Scientist: The target is TPD1 protein homolog 1A-like, from Setaria: MRDVVVTQDEGHRQSNGAKRFAVEVANRGGDAVSGIHLMCGYNFRTVRPVDTDVIVEVGHGNCLLIDGGSIAPGGTVSFGYTSYVRYDMTLLATTYDGGSS

The starting antibody Fv, numbered sequentially along each chain, is: VH: DVQLQESGPSLVKPSQTLSLTCSVTGDSGSNNRISWIRKFPGNRLEYMGFVFVFDMKNYNPSLKSRISITRDTSKNQYYLDLNSVTTEDTATYYCANEVGGYWGQGTLVTVSA VL: DIVLTQSPATLSVTPGNSVSLSCRASQSVRYLLHWYQQKSHESPRLLIKYAKKLVSGIPSRFSGSGSGTDFTLSINSVETEDFGMYFCQQNDGDTPTFGGGTKLEIK

Here is the predicted structure of the unmutated complex.
């Protein structure tokens, strides 16, 4: 989990009162990482549906990134959502090649 | 390639504790969110709860006074304890990684005097 | 709890014909609705996740549709191996719940 960093940038308020949030998940380690879960919140609600191939709710405030797929060393995955509130997108779980965290 | 297998007694007396083990093998097993689900006679399915990383847990409120779901990460095993059972707890018990769509074979537990 | 009502309870069909199975939720579950098949003496098999996404390895004759409160599982040209129980399951609420099932049987 130390080698995976989640950052989030908040855009300007849109005419409907919502904001665009850009989330980046970076693998800064030397091993591939998969099974990446984020805590997206129990009431994760967006103005438009998110791309469920990139981020999907798996219940109980948990979200799964890229259907559990792998991010290569030095790689990143990005997604955005539009909402009236910011969701913290806290890193919850990962799986490294040959181990777990 | 993830495999789940339930084990434990097939017969439990009323008022006792039902204890089951889920053994998980395969590459994704060490960070599984493992749920317990039971199927009653008559084909009704009931979600019981899960355990995940950092001992994150969620229990069905109807069971929360009697249920404990725990894990042993070194053995990649997950445990269900259901206290004070009655004949109404007779069911086939499954462990599952619902996110990955992997279910064990199920184990029938009968609660009978 | 969110109640999932499946209809019909039993659906009799001649192999080769197409069927649709209904699942209705007592409140919106958005896209968090999943379909399982369970044959006698087997564990549940996930067919469709997130209302519409076909699970890898599941035949393309299965499809899912709907969102919110009304969902449908469709089986195009039913084969003899498709007979059994079908359950919907939601995980949007505080507690995941299952529908009561639809039994698909040979006519």
């Amino acid at each position: 989990m130390r080698d995976v960093v989640v950052t989030q940038d908040e855009g300007h308020r849109q005419s409907n009162g919502a904001k665009r949030f850009a989330v980046e998940v970076a693998n800064r380690g030397g091993d591939a990482v998969s099974g990446i879960h984020l805590m997206c919140g129990y009431n994760f609600r967006t103005v438009r549906p998110v791309d469920t191939d990139v981020i999907v709710e798996v219940g109980h405030g948990n979200c799964l990134l890229i259907d559990g797929g792998s991010i290569a060393p030095g790689g990143t995955v990005s997604f955005g959502y539009t909402s009236y509130v910011r969701y913290d997108m806290t890193l919850l779980a990962t799986t490294y090649d040959g181990g777990s965290s | 390639d993830v495999q789940l297998q339930e084990s434990g007694p097939s017969l439990v007396k009323p008022s006792q504790t039902l204890s089951l083990t889920c053994s998980v093998t395969g590459d994704s097993g060490s960070n599984n969110r493992i749920s317990w689900i039971r199927k009653f006679p008559g084909n009704r399915l009931e979600y019981m709860g899960f355990v995940f990383v950092f001992d994150m847990k969620n229990y069905n409120p109807s069971l929360k006074s009697r249920i404990s779901i725990t894990r042993d990460t070194s053995k990649n095993q997950y445990y269900l304890d259901l206290n004070s059972v009655t004949t109404e707890d007779t069911a086939t018990y499954y462990c599952a990684n619902e996110v990955g769509g992997y279910w064990g074979q199920g184990t029938l537990v009968t609660v009978s005097a | 709890d969110i109640v999932l009502t499946q209809s019909p309870a039993t659906l009799s069909v001649t192999p080769g014909n197409s069927v649709s199975l209904s699942c209705r939720a007592s409140q919106s579950v958005r896209y968090l609705l999943h379909w399982y098949q369970q044959k006698s003496h087997e564990s549940p098999r996930l067919l469709i996740k997130y209302a519409k996404k076909l699970v890898s390895g599941i035949p393309s004759r299965f499809s899912g549709s709907g969102s919110g409160t009304d969902f449908t599982l469709s089986i195009n040209s039913v084969e003899t191996e498709d007979f059994g129980m079908y359950f919907c399951q939601q995980n949007d609420g505080d507690t995941p719940t299952f529908g009561g099932g639809t039994k698909l049987e040979i006519k």

Colleague: The structures and binding effects discussed here all come from computed models of the complex, and none is measured.

Scientist: Take heavy R33S with light Y31F. Heavy R33 hydrogen-bonds to target N62 and the backbone of V58 and G59. Light Y31 touches target T52 and V56 and hydrogen-bonds to E57. Is this variant an improvement?

Colleague: No, it's predicted to be on par, but in a different pose. Heavy S33 meets target P49, and light F31 lies against target A22, V23, S78 and F79. The tie therefore doesn't show that the original site can spare those hydrogen bonds. We keep the starting design as the baseline.

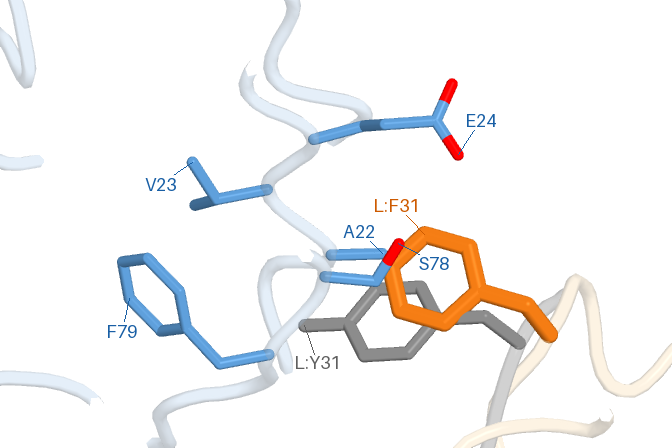
Light Y31F near target A22, V23, S78 and F79, with the old binder laid onto the new pose (old side chain gray, new orange, target residues blue). Only one of the repeated predictions is pictured each time, with dashes for its possible hydrogen bonds; the text follows the consensus of the predictions, so the two can differ.

Scientist: Light L32, in CDR-L1, rests against target E57. Does the L32I variant hold on as well?

Colleague: Yes, and the prediction is even better. Isoleucine still touches E57, while light Y50 gains a hydrogen bond to that residue's backbone and heavy V99 reaches target L64. Light P96 loses contact with target H60. Branching nearer the backbone may help the neighbours settle against this strand. This becomes the baseline.

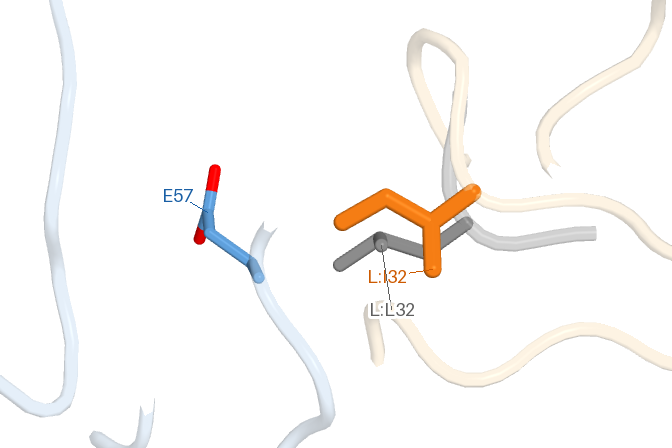
Light L32I beside target E57.

Scientist: Heavy N58 touches target H60, and light Y50 covers target V56 while bonding to the E57 backbone. Should I worry about heavy N58L with light Y50K?

Colleague: Yes, binding is predicted to worsen sharply, and no reliable pose emerges. Lysine may be a poor substitute for a ring over valine, and leucine offers histidine no polar partner, but either edit could be responsible.

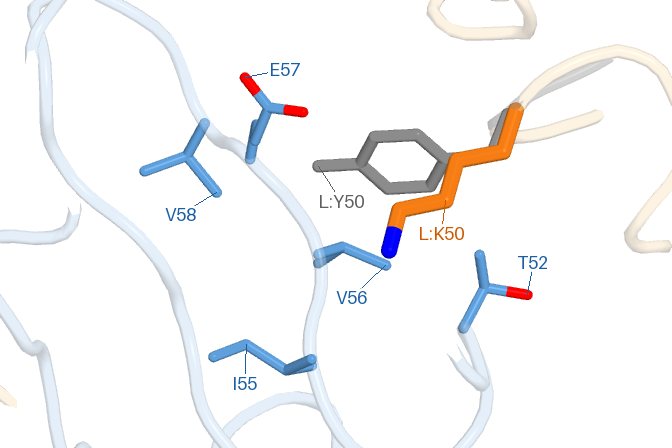
Light Y50K near target V56 and E57, with the variant laid onto the earlier pose.

Scientist: Light N91, in CDR-L3, hydrogen-bonds to the backbone of target V58. Does N91H do anything to binding?

Colleague: Yes, it weakens predicted binding. Histidine leans against V58 without that bond, and the pose shifts. Heavy F52 reaches target N62, but heavy N31 loses its bond to target T94, and heavy R33 those to G59 and N62. The cost may lie in that shift more than in the histidine itself.

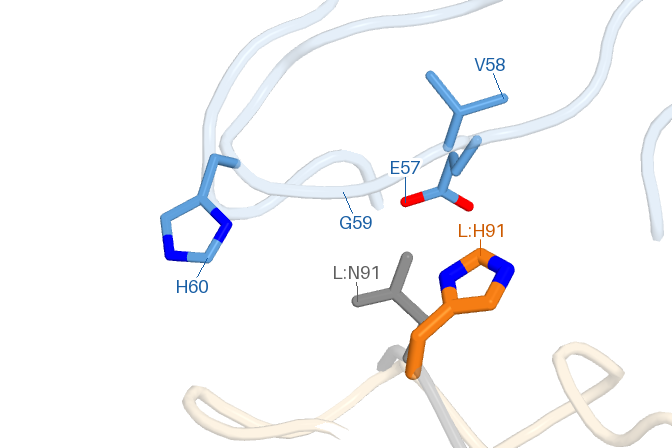
Light N91H beside target E57, V58, G59 and H60.

Scientist: Heavy F52, in CDR-H2, sits against target H37, L92 and A93. How would you characterise the impact of F52W on the bound state?

Colleague: The modelled complex is greatly destabilised. Tryptophan keeps H37 and L92 and touches N62 in place of A93, while heavy R33 loses its bonds to target G59 and N62. The larger ring probably crowds the arginine's site.

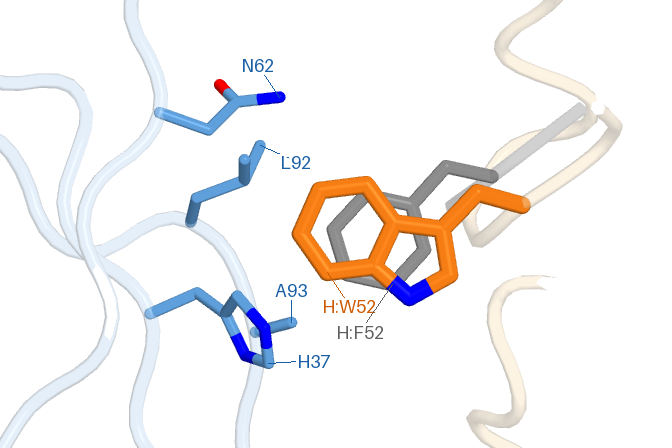
Heavy F52W among target H37, N62, L92 and A93.

Scientist: Light K49, a framework residue, forms a salt bridge with target D67. Does K49Y improve on the baseline?

Colleague: No, it's a large step backward in the predictions, with no dependable placement on the target. Tyrosine cannot pair charges with aspartate, and since this is a lone edit, the lysine appears important, though the added bulk could contribute.

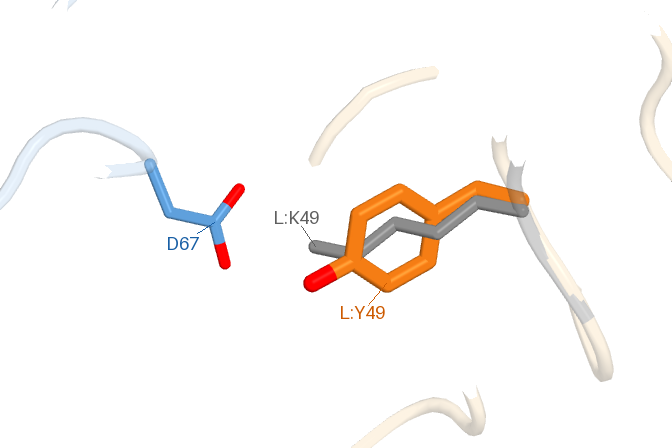
Light K49Y near target D67, with the variant laid onto the earlier pose.

Scientist: Now light Y31F with light P96N. Y31 touches target T52 and bonds to the backbone and side chain of E57, while P96 has no consistent contact. Does this variant keep its grip?

Colleague: No, it's expected to hold on far less well, and the pose is uncertain. Phenylalanine lacks the hydroxyl for hydrogen bonding, and neither Y31F variant clearly retains the original site. Still, losing proline could also loosen CDR-L3.

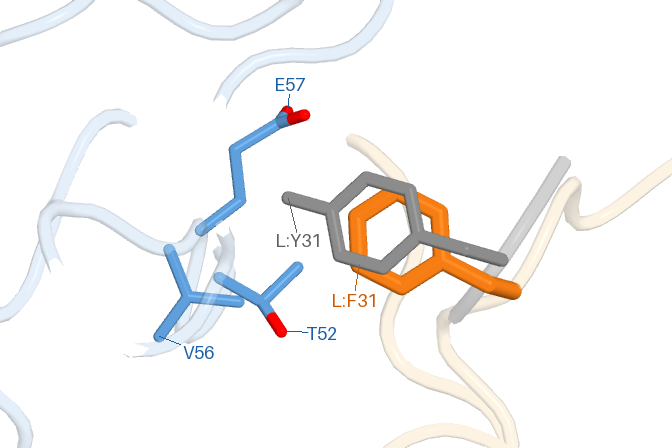
Light Y31F with target T52, V56 and E57.

Scientist: Heavy F54 touches target L92, light N91 bonds to the V58 backbone, and light P96 has no regular partner. Might heavy F54L with light N91D and P96L wreck binding?

Colleague: Yes, predicted binding falls steeply, without a trustworthy pose. Aspartate would put negative charge near target E57, and the proline is gone again. Both are plausible causes, but the edits can't be separated.

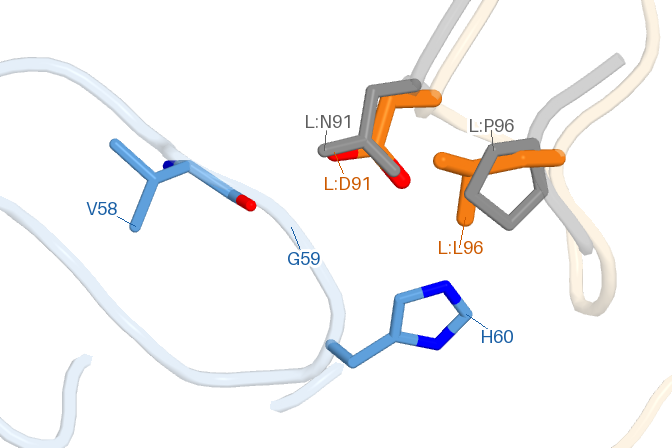
Light N91D and P96L near target V58, G59 and H60.

Scientist: In CDR-H2, heavy K57 makes no lasting contact and heavy N58 touches target H60. Do K57H and N58Q together change anything?

Colleague: Yes, they strengthen predicted binding. Q58 lies against H60 and hydrogen-bonds to it, while heavy H57 just grazes it. The longer amide probably reaches the histidine more comfortably, though neither edit is tested alone. Both go into the baseline.

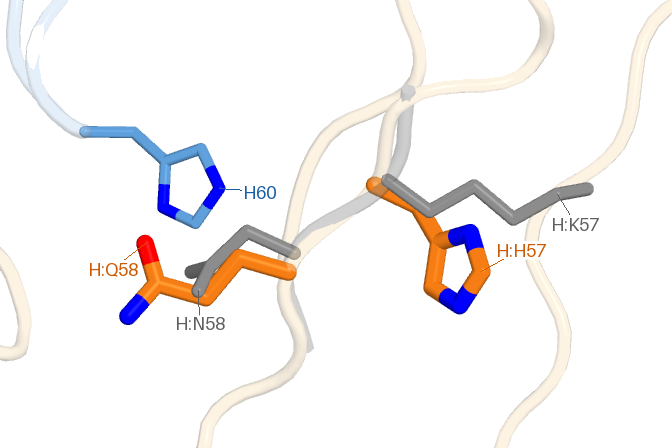
Heavy N58Q and K57H beside target H60.

Scientist: Light N91 still bonds to the target V58 backbone. How does N91H affect the bound state on this baseline?

Colleague: The modelled bound state is essentially unaltered. Histidine again trades the bond for contact with V58, this time without the losses elsewhere. Perhaps the revised CDR-H2 steadies the pose. The baseline stays, but the same edit can evidently fare differently in a different background.

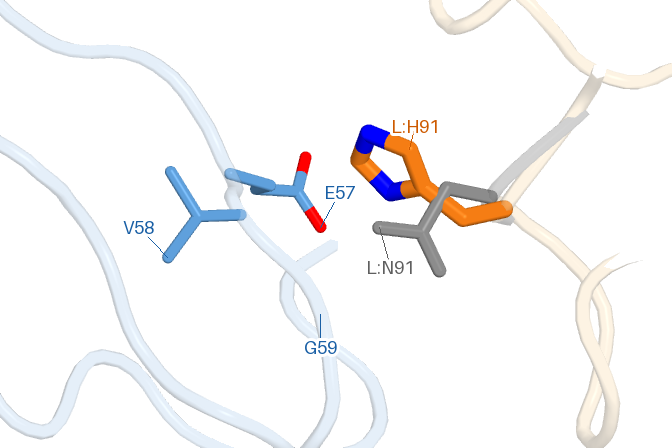
Light N91H next to target E57, V58 and G59.

Scientist: In CDR-H1, heavy S28 brushes target G99, and heavy S30 brushes T95 and G99. Is S28N with S30D an improvement?

Colleague: No, it's a predicted step backward. Both new residues only skim target T95 and Y96. Such faint contacts don't explain the decline.

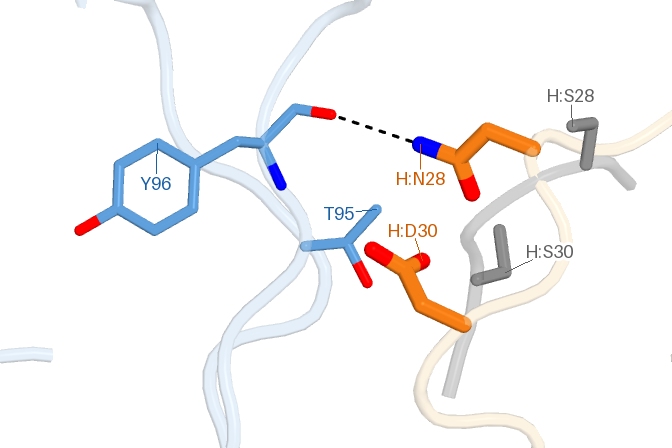
Heavy S28N and S30D near target T95 and Y96.

Scientist: Light R30 forms a salt bridge with target E57, bonds to the F44 backbone and lies along R45 despite their like charges. Heavy S28 only brushes target G99. Does heavy S28D with light R30Y hold on as well?

Colleague: No, the predicted hold is much weaker, and no convincing pose is found. Tyrosine removes the repulsion with R45 but also the salt bridge, which likely matters more. The heavy edit may share the blame.

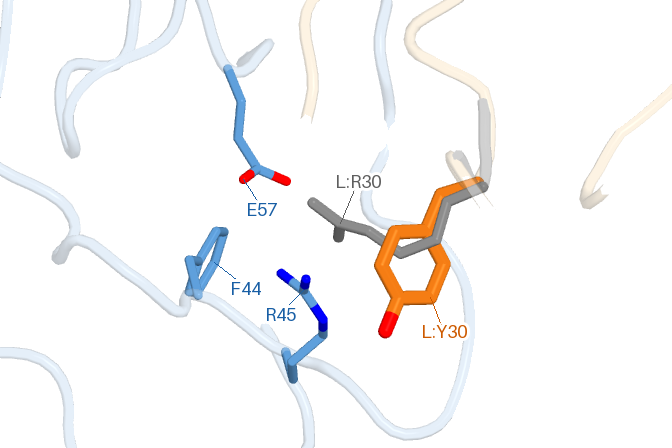
Light R30Y near target F44, R45 and E57, with the variant laid onto the earlier pose.

Scientist: Heavy F54 touches target L92, light N91 bonds to the V58 backbone, and light D94 has no stable contact. Should I worry about heavy F54K with light N91H and D94E?

Colleague: No, the combination is predicted to enhance binding. Heavy K54 hardly reaches L92, light H91 rests on V58, and light E94 finds no steady partner. Light Y50 adds contact with target E57. The ring at heavy 54 seems dispensable, but the contacts don't clearly explain the gain, and N91H alone was neutral on this baseline. All three edits are carried forward.

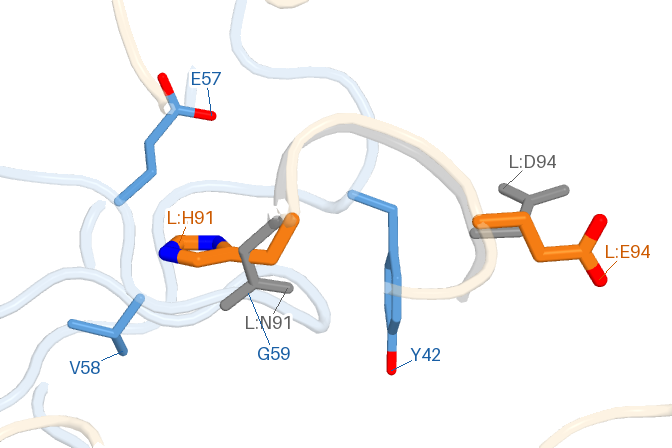
Light N91H and D94E with target Y42, E57, V58 and G59.

Scientist: Heavy F52 sits against target H37 and L92, and light R30 still engages target F44, R45 and E57. Does heavy F52I with light R30L do anything?

Colleague: Yes, it greatly weakens predicted binding and leaves the pose unresolved. Isoleucine lacks the flat ring that meets H37, and leucine cannot make the salt bridge. Each position has featured in another heavy loss, so either could account for this one.

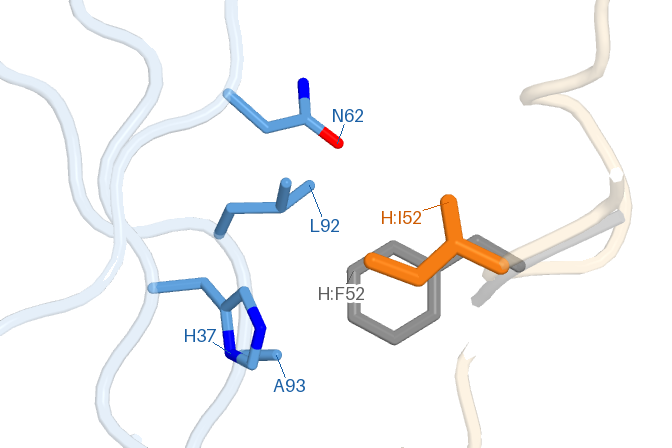
Heavy F52I near target H37, N62, L92 and A93, with the variant laid onto the earlier pose.

Scientist: The backbone of heavy G29 hydrogen-bonds to target S100. What is the impact of G29K on the bound state?

Colleague: It's about unaltered in the model. That bond goes, and lysine makes only glancing contact with target T95, Y96 and D97. This edge of the site seems to tolerate the exchange. The baseline keeps glycine.

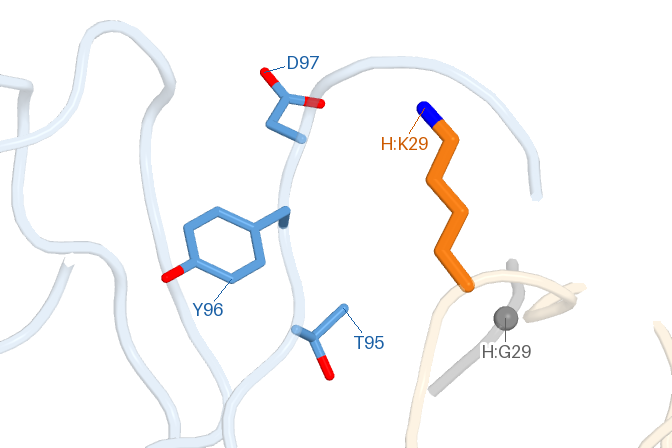
Heavy G29K near target T95, Y96 and D97.

Scientist: Which design comes out best overall?

Colleague: The one with heavy F54K, K57H and N58Q and light L32I, N91H and D94E. It is predicted to bind far better than the start, with a confidently modelled interface: VH: DVQLQESGPSLVKPSQTLSLTCSVTGDSGSNNRISWIRKFPGNRLEYMGFVFVKDMHQYNPSLKSRISITRDTSKNQYYLDLNSVTTEDTATYYCANEVGGYWGQGTLVTVSA VL: DIVLTQSPATLSVTPGNSVSLSCRASQSVRYILHWYQQKSHESPRLLIKYAKKLVSGIPSRFSGSGSGTDFTLSINSVETEDFGMYFCQQHDGETPTFGGGTKLEIK

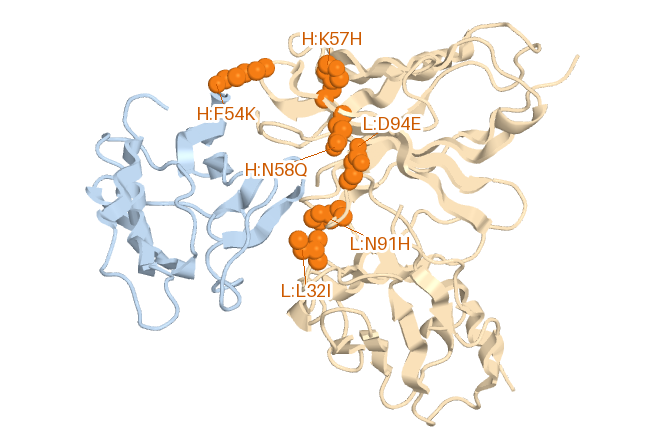
The whole final complex, with the target pale blue, the binder pale orange and side chains that differ from the start as orange spheres.

Scientist: So what does this target want from a binder?

Colleague: The predictions favor a close fit along target V56 to H60. That means tyrosines at light 31 and 50 for surface contact and hydrogen bonds, isoleucine at light 32 against E57, and arginine at heavy 33 for the V58 and G59 backbone. Target H60 appears suited by glutamine at heavy 58, alongside H57 and F50.

They also favor positive side chains facing the target's acids: light R30 at E57, light K49 at D67 and, though untested, light K53 at D53. Target H37 and L92 seem best served by phenylalanine at heavy 52, with heavy V53 and M56 also covering L92.

Avoid tryptophan at heavy 52 and tyrosine at light 49, each very costly alone in the models. Be wary of replacing light R30, Y31, Y50 or P96, although that evidence comes from combined edits. Heavy 29 and 54 look more forgiving, and histidine at light 91 depends on the rest of the design.